# Design review: a minibinder against a DsrE family protein

The target is a DsrE family protein from Solidesulfovibrio, or possibly one domain of it.

Target sequence: MSHETGLVVVWTTRDREAALKMALPHARKARENGLWQRVILIVWGPSAKMLACDLDLREAVAACRRAGVETFACRESATDYDVAEQFRHYGLTLIDADGFLAGYMKEGWRVLTV

Starting binder, 91 residues: MKLEEYAEELIEFAKEKGYKVLPEESFISSNLVVIAVEKEGFDEKEVKKEKEEFLKKYEKEIKKGKVGEAEMQYKYDEEKKNLRVIYYIKK

The site is mostly helical. One stretch of the target places Ala52, Cys53 and Leu55 among the charged Lys49, Asp54, Asp56 and Arg58, with Arg16 nearby. Another supplies Tyr81, Asp82, Val83, Gln86, His89 and Tyr90.

All structures and binding outcomes here are computed predictions, and none has been tested by experiment. Each step alters the incumbent, the best design so far, and is judged against it. The starting binder has no reliably modelled position on the target.

## The binder's sheet, first helix and loop

Step 1 makes the replacement Q73R in the second strand, and predicted binding is reduced. A neutral amide becomes a longer, positive side chain, but neither version is placed well enough for contacts to explain the result.

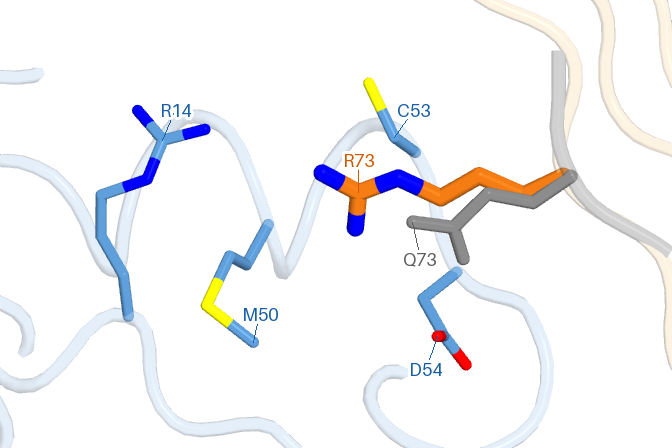
Q73R with the designs superimposed, showing the old side chain in gray, the new in orange, and target Arg14, Met50, Cys53 and Asp54 in blue. Each close-up shows one of several predicted models, with close polar atoms joined by dashes; a bond that most other predictions lack is treated as absent in the text.

Step 2, L3I in the first helix, gives a predicted loss. Isoleucine branches next to the backbone and generally suits helices less well than leucine, though the uncertain complex offers no specific cause.

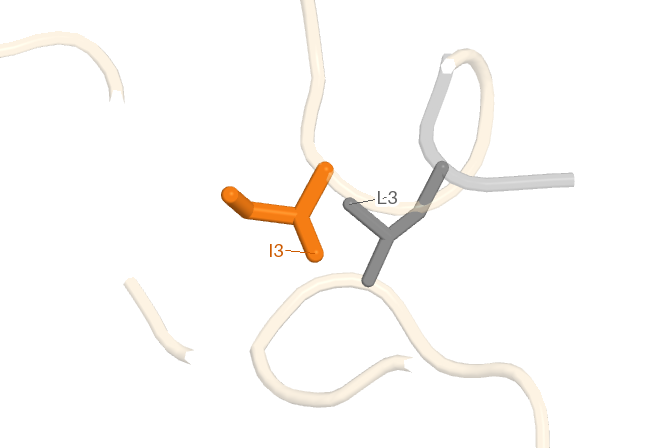
L3I, with no target residue close enough to draw.

Step 3 combines E71Q, K75W and V85A, and the modelled interface deteriorates. The sheet loses charges, gains an aromatic ring and has a hydrophobic side chain shortened, still without a dependable placement.

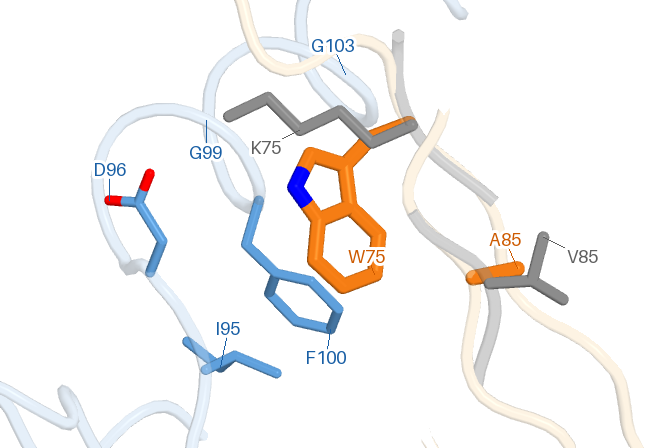
K75W and V85A with the designs superimposed, beside target Ile95, Asp96, Gly99, Phe100 and Gly103.

In step 4, S26N is predicted to impair binding. This exchange of polar loop residues leaves no trustworthy contacts to interpret.

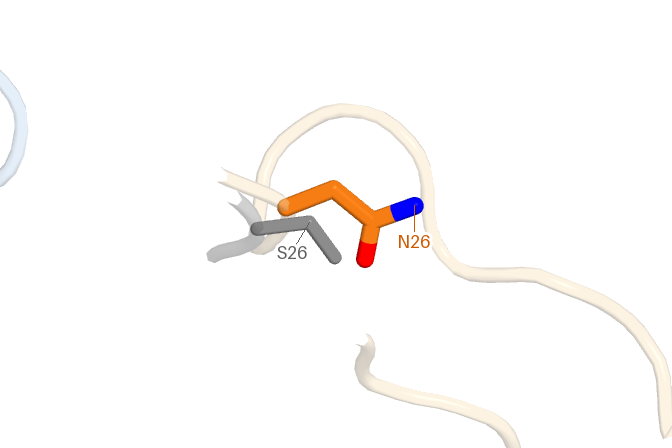
S26N, with no target residue within drawing range.

Step 5 tries R84F in the third strand, for a predicted loss. Trading a positive charge for an aromatic ring leaves the docking unresolved, and the starting design remains the incumbent.

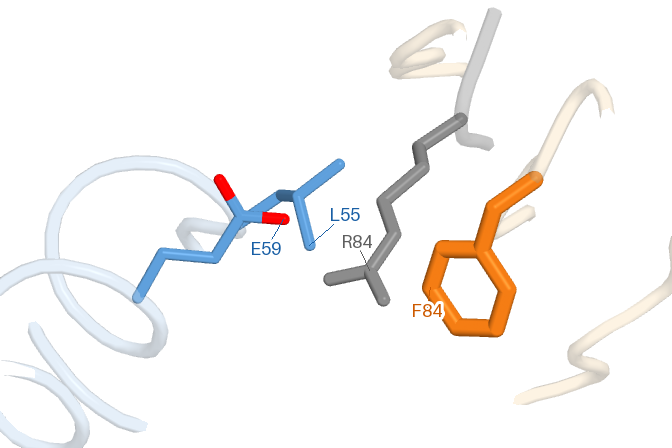
R84F with target Leu55 and Glu59.

Step 6 introduces L3I, I86L and K90N, and the modelled interface improves. The binder now takes a defined position. On its third strand, Leu86 rests against target Cys53 and Leu55, and Asn90 lies against target Lys49, while Ile3 in its helix makes no consistent target contact.

Leucine plausibly suits that nonpolar patch, and removing a lysine may relieve repulsion from target Lys49. L3I alone was unfavorable, which points toward the strand replacements, but this step cannot divide the credit. All three are carried forward.

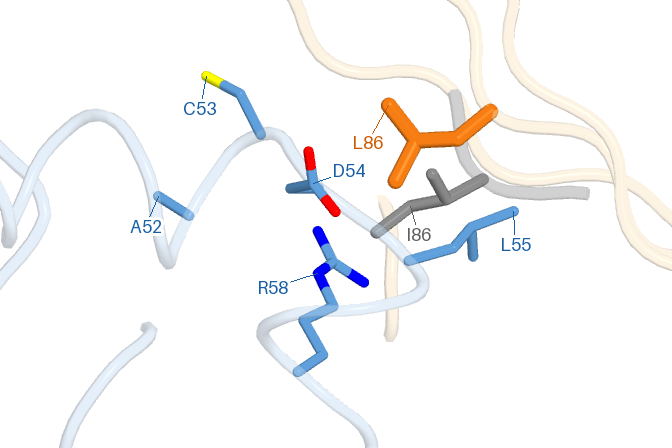
I86L with target Ala52, Cys53, Asp54, Leu55 and Arg58.

## The loop facing target Asp82

Step 7 brings F27Q, S29Y and L86E, with a large predicted loss. In the incumbent, binder Phe27 contacts target Ala52, Val83 and Gln86, binder Ser29 meets target Asp82, and binder Leu86 covers target Cys53 and Leu55. The variant can no longer be placed reliably. Making hydrophobic contacts polar or charged is a likely cause, although the bulky tyrosine may contribute.

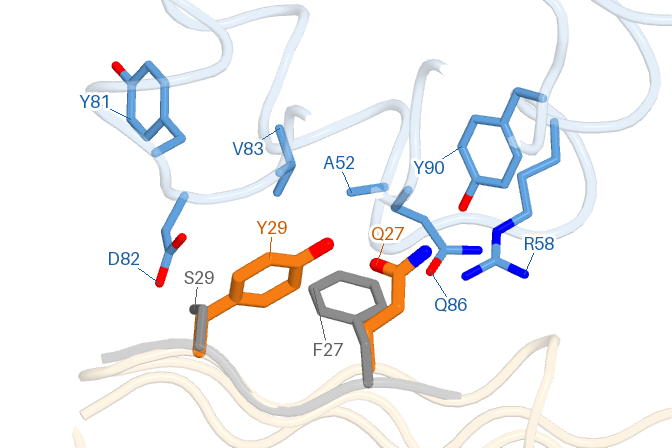
F27Q and S29Y with the designs superimposed, beside target Ala52, Arg58, Tyr81, Asp82, Val83, Gln86 and Tyr90.

With S29D in step 8, predicted binding is reduced. Serine touches target Asp82, whereas aspartate holds no stable contact, perhaps because the carboxylates repel. Binder Glu24 also loses its backbone hydrogen bond to target Gln86. Despite a new bond from binder Gln73 to the backbone of target Cys53, the replacement is dropped.

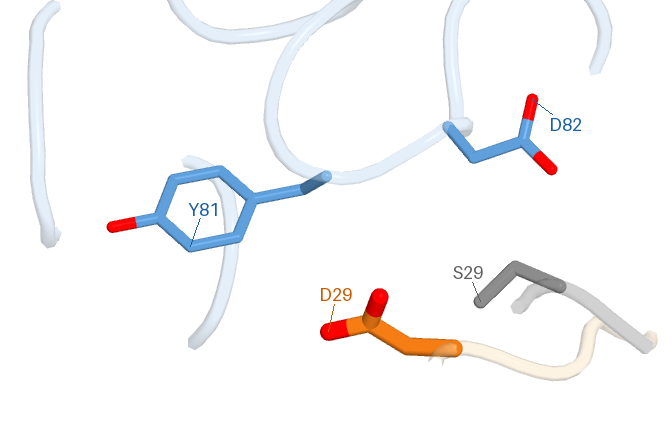
S29D with target Tyr81 and Asp82.

Step 9, S30D, yields a predicted gain and is kept. The residue retains its backbone hydrogen bond to target Asp82, although it now brings a like charge close. Neighboring binder Ser29 gains a hydrogen bond to the backbone of target Asp82, while the bond from binder Glu24 to target Gln86 is lost. A better seated loop may outweigh the repulsion; the new side chain's own contacts do not explain the gain.

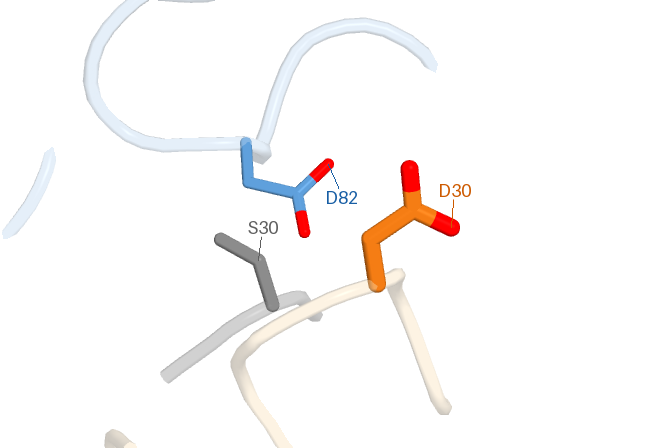
S30D with target Asp82.

## The sheet over target Cys53 and Arg58

In step 10, V34T in the first strand is predicted to improve binding. Valine only grazes target Ala52, Cys53 and Arg58. Threonine has a similar shape but carries a hydroxyl, and it forms a hydrogen bond with target Arg58. Binder Phe27 also gains contact with target His89 and Tyr90, and binder Ser29 adds a hydrogen bond to target Asp82, so the benefit may extend to how the loop sits. Thr34 joins the incumbent.

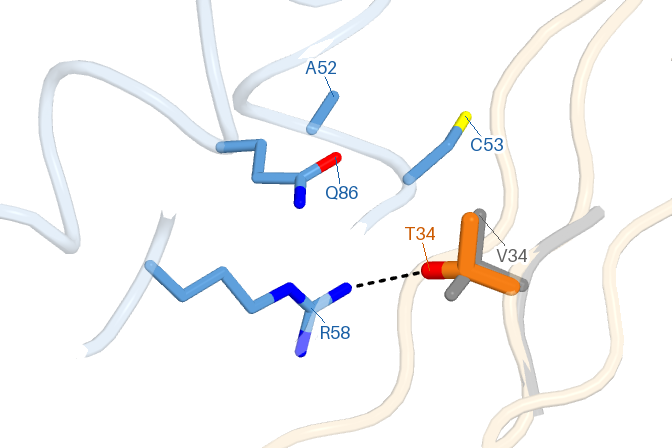
V34T with target Ala52, Cys53, Arg58 and Gln86.

Step 11 makes L86V, and the modelled interface deteriorates sharply. Leucine spans target Cys53, Asp54, Leu55 and Arg58; with valine, the binder has no dependable placement. Hydrophobicity alone is evidently insufficient. Valine is shorter and, like the original isoleucine, branches beside the backbone, suggesting that leucine's reach and shape matter.

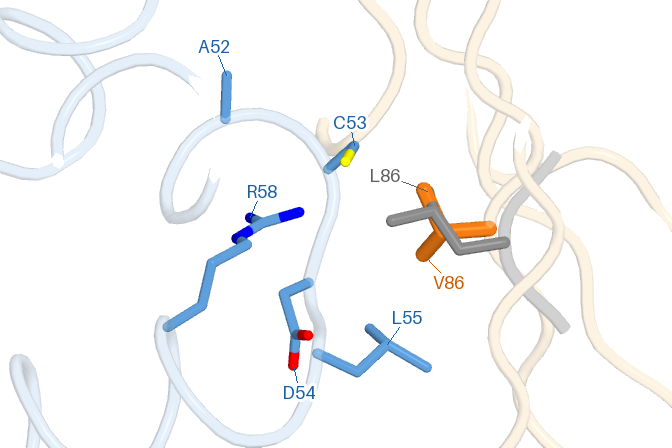
L86V with target Ala52, Cys53, Asp54, Leu55 and Arg58.

With Y88W in step 12, predicted binding is improved. On the third strand, tyrosine contacts only target Cys53. Tryptophan keeps that contact, extends to target Lys49 and hydrogen-bonds to the Cys53 backbone. The indole probably helps by offering both a broader surface and an NH donor. This variant becomes the incumbent.

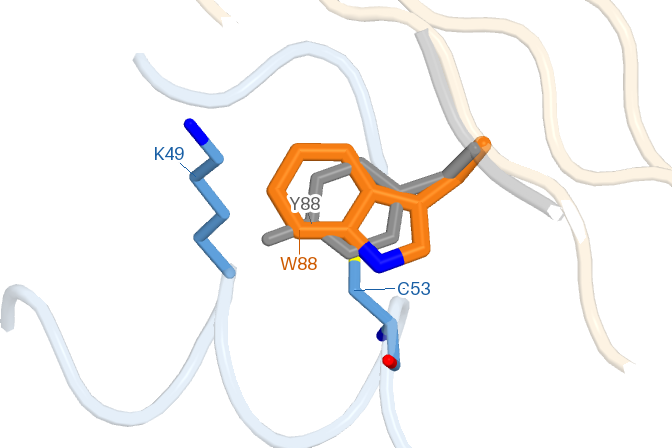
Y88W with target Lys49 and Cys53.

## The polar rim and the central patch

Step 13, E24D, leaves predicted binding essentially unchanged. Either loop residue bonds to target His89 through its own backbone, which may be why side-chain length matters little. The binder keeps Glu24.

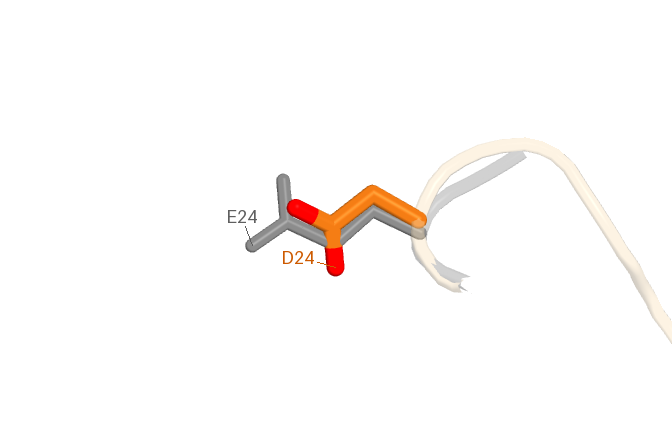
E24D, with no target residue near enough to show.

Step 14 combines E24Q, R84N and L86P and is predicted to impair binding severely. Beforehand, binder Glu24 bonds through its backbone to target His89, binder Arg84 just brushes target Leu55, and binder Leu86 covers the patch around target Cys53. Afterward, no reliable complex emerges. Proline is the main suspect, since it removes leucine's side chain and tends to disrupt strands, but its effect is not isolated.

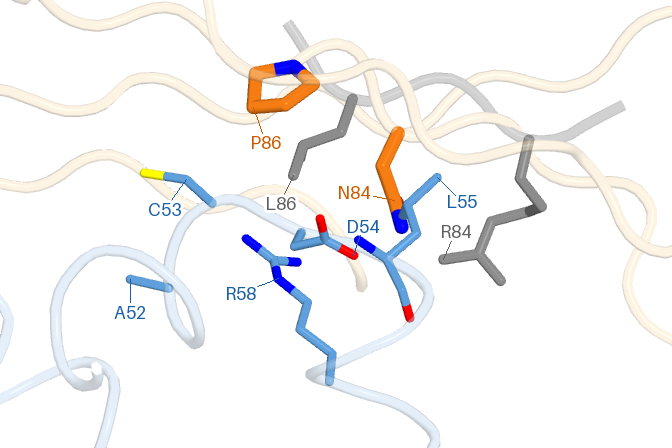
L86P and R84N with the designs superimposed, beside target Ala52, Cys53, Asp54, Leu55 and Arg58.

Step 15 makes D30P, N31S and Q73T, for a predicted loss. Binder Pro30 touches target Asp82 but loses the backbone hydrogen bond, consistent with proline's missing NH. Binder Ser31 keeps asparagine's backbone bond to that aspartate and adds one from its side chain. Binder Gln73 lies against target Asp54 and Leu55, hydrogen-bonding to the former and to the latter's backbone, and the shorter threonine gives all this up. Either loss could outweigh the added bond, and none of the replacements is kept.

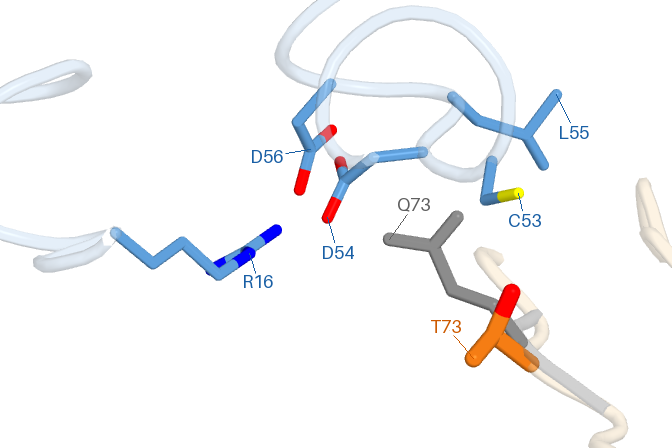
Q73T with target Arg16, Cys53, Asp54, Leu55 and Asp56.

In step 16, N90K restores the starting residue, and predicted binding is greatly reduced. Asparagine lies against target Lys49 and hydrogen-bonds to it, whereas lysine only skims target Tyr81. Binder Ser29 also loses its packing against target Asp82. Repulsion between the lysines is a reasonable inference, and the reversal suggests that K90N contributed in step 6.

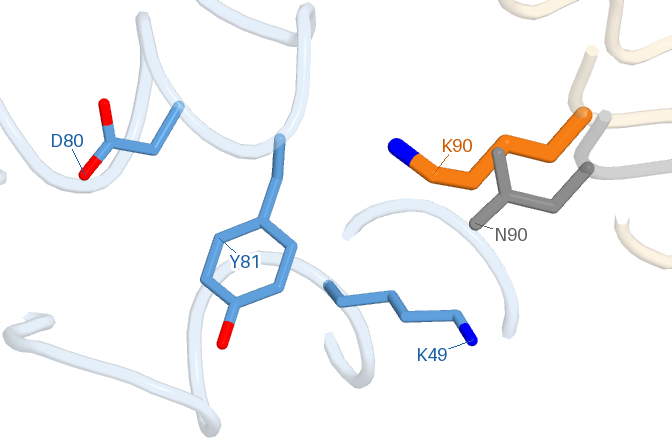
N90K with target Lys49, Asp80 and Tyr81.

Step 17 tries D30E, and the modelled interface holds about level. The backbone hydrogen bond to target Asp82 persists while the close approach of like charges disappears, suggesting that this repulsion costs little. Asp30 stays in the incumbent.

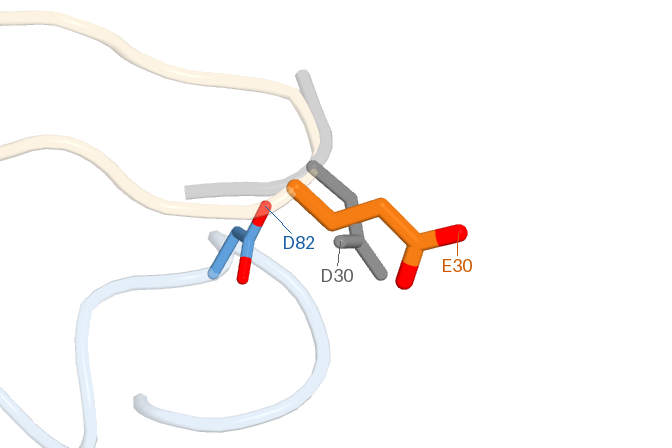
D30E with target Asp82.

Step 18 introduces F27Y, Q73L and L86M, and the predicted loss is large. Binder Phe27 had rested against target Gln86, His89 and Tyr90, with binder Gln73 and Leu86 both engaging target Asp54 and Leu55, but the variant's position is uncertain. Tyrosine adds a hydroxyl, leucine cannot make glutamine's side-chain hydrogen bonds, and methionine is unbranched and flexible. Any of these could be responsible, and the incumbent stands.

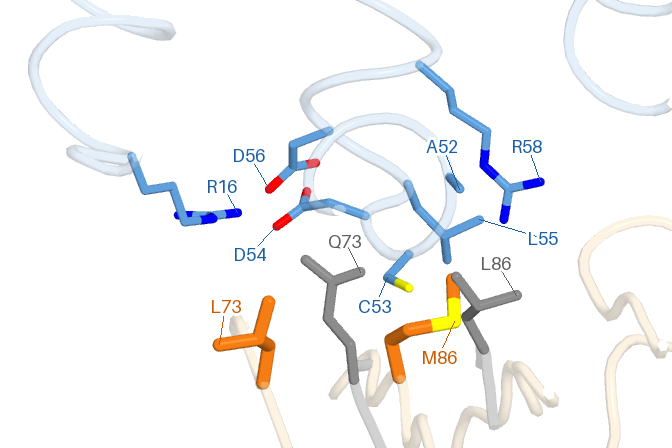
L86M and Q73L with target Arg16, Ala52, Cys53, Asp54, Leu55, Asp56 and Arg58.

## The interface as a whole

The best design comes from step 12 and carries L3I, S30D, V34T, I86L, Y88W and K90N. Its predicted binding is greatly improved over the start, and its interface is modelled with confidence.

Final binder sequence: MKIEEYAEELIEFAKEKGYKVLPEESFISDNLVTIAVEKEGFDEKEVKKEKEEFLKKYEKEIKKGKVGEAEMQYKYDEEKKNLRVLYWINK

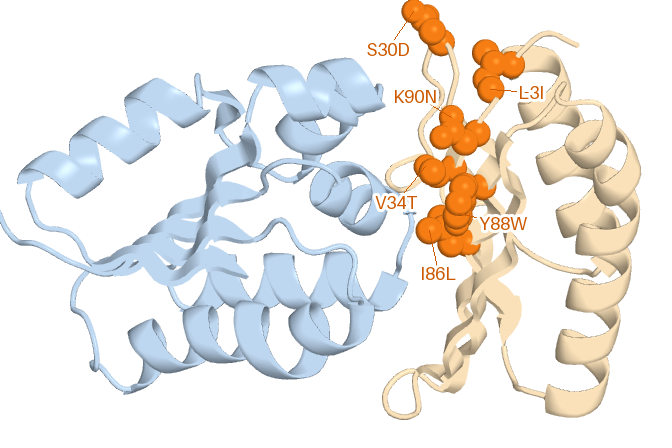
The whole final complex, with the target pale blue, the binder pale orange and side chains that differ from the start as orange spheres.

The predictions favor a binder sheet that covers target Cys53 and Leu55 and offers polar partners to the surrounding charges. Single replacements best support leucine at binder position 86, tryptophan at 88, threonine at 34 facing target Arg58, and neutral asparagine at 90 facing target Lys49. Binder Gln73 and the salt bridges from binder Glu69 to target Lys49 and binder Lys75 to target Asp56 look useful, though none is tested alone in this pose.

In the binder's loop, the models favor a small hydroxyl side chain at 29, an acidic residue at 30, and backbone hydrogen bonds from 30 and 31 to target Asp82. On less direct evidence, they also favor phenylalanine at 27 against target His89 and Tyr90. They argue against valine at binder position 86, lysine at 90 and aspartate at 29. Glutamate, proline or methionine at 86, and proline at 30, also warrant caution, although each appears only alongside other replacements.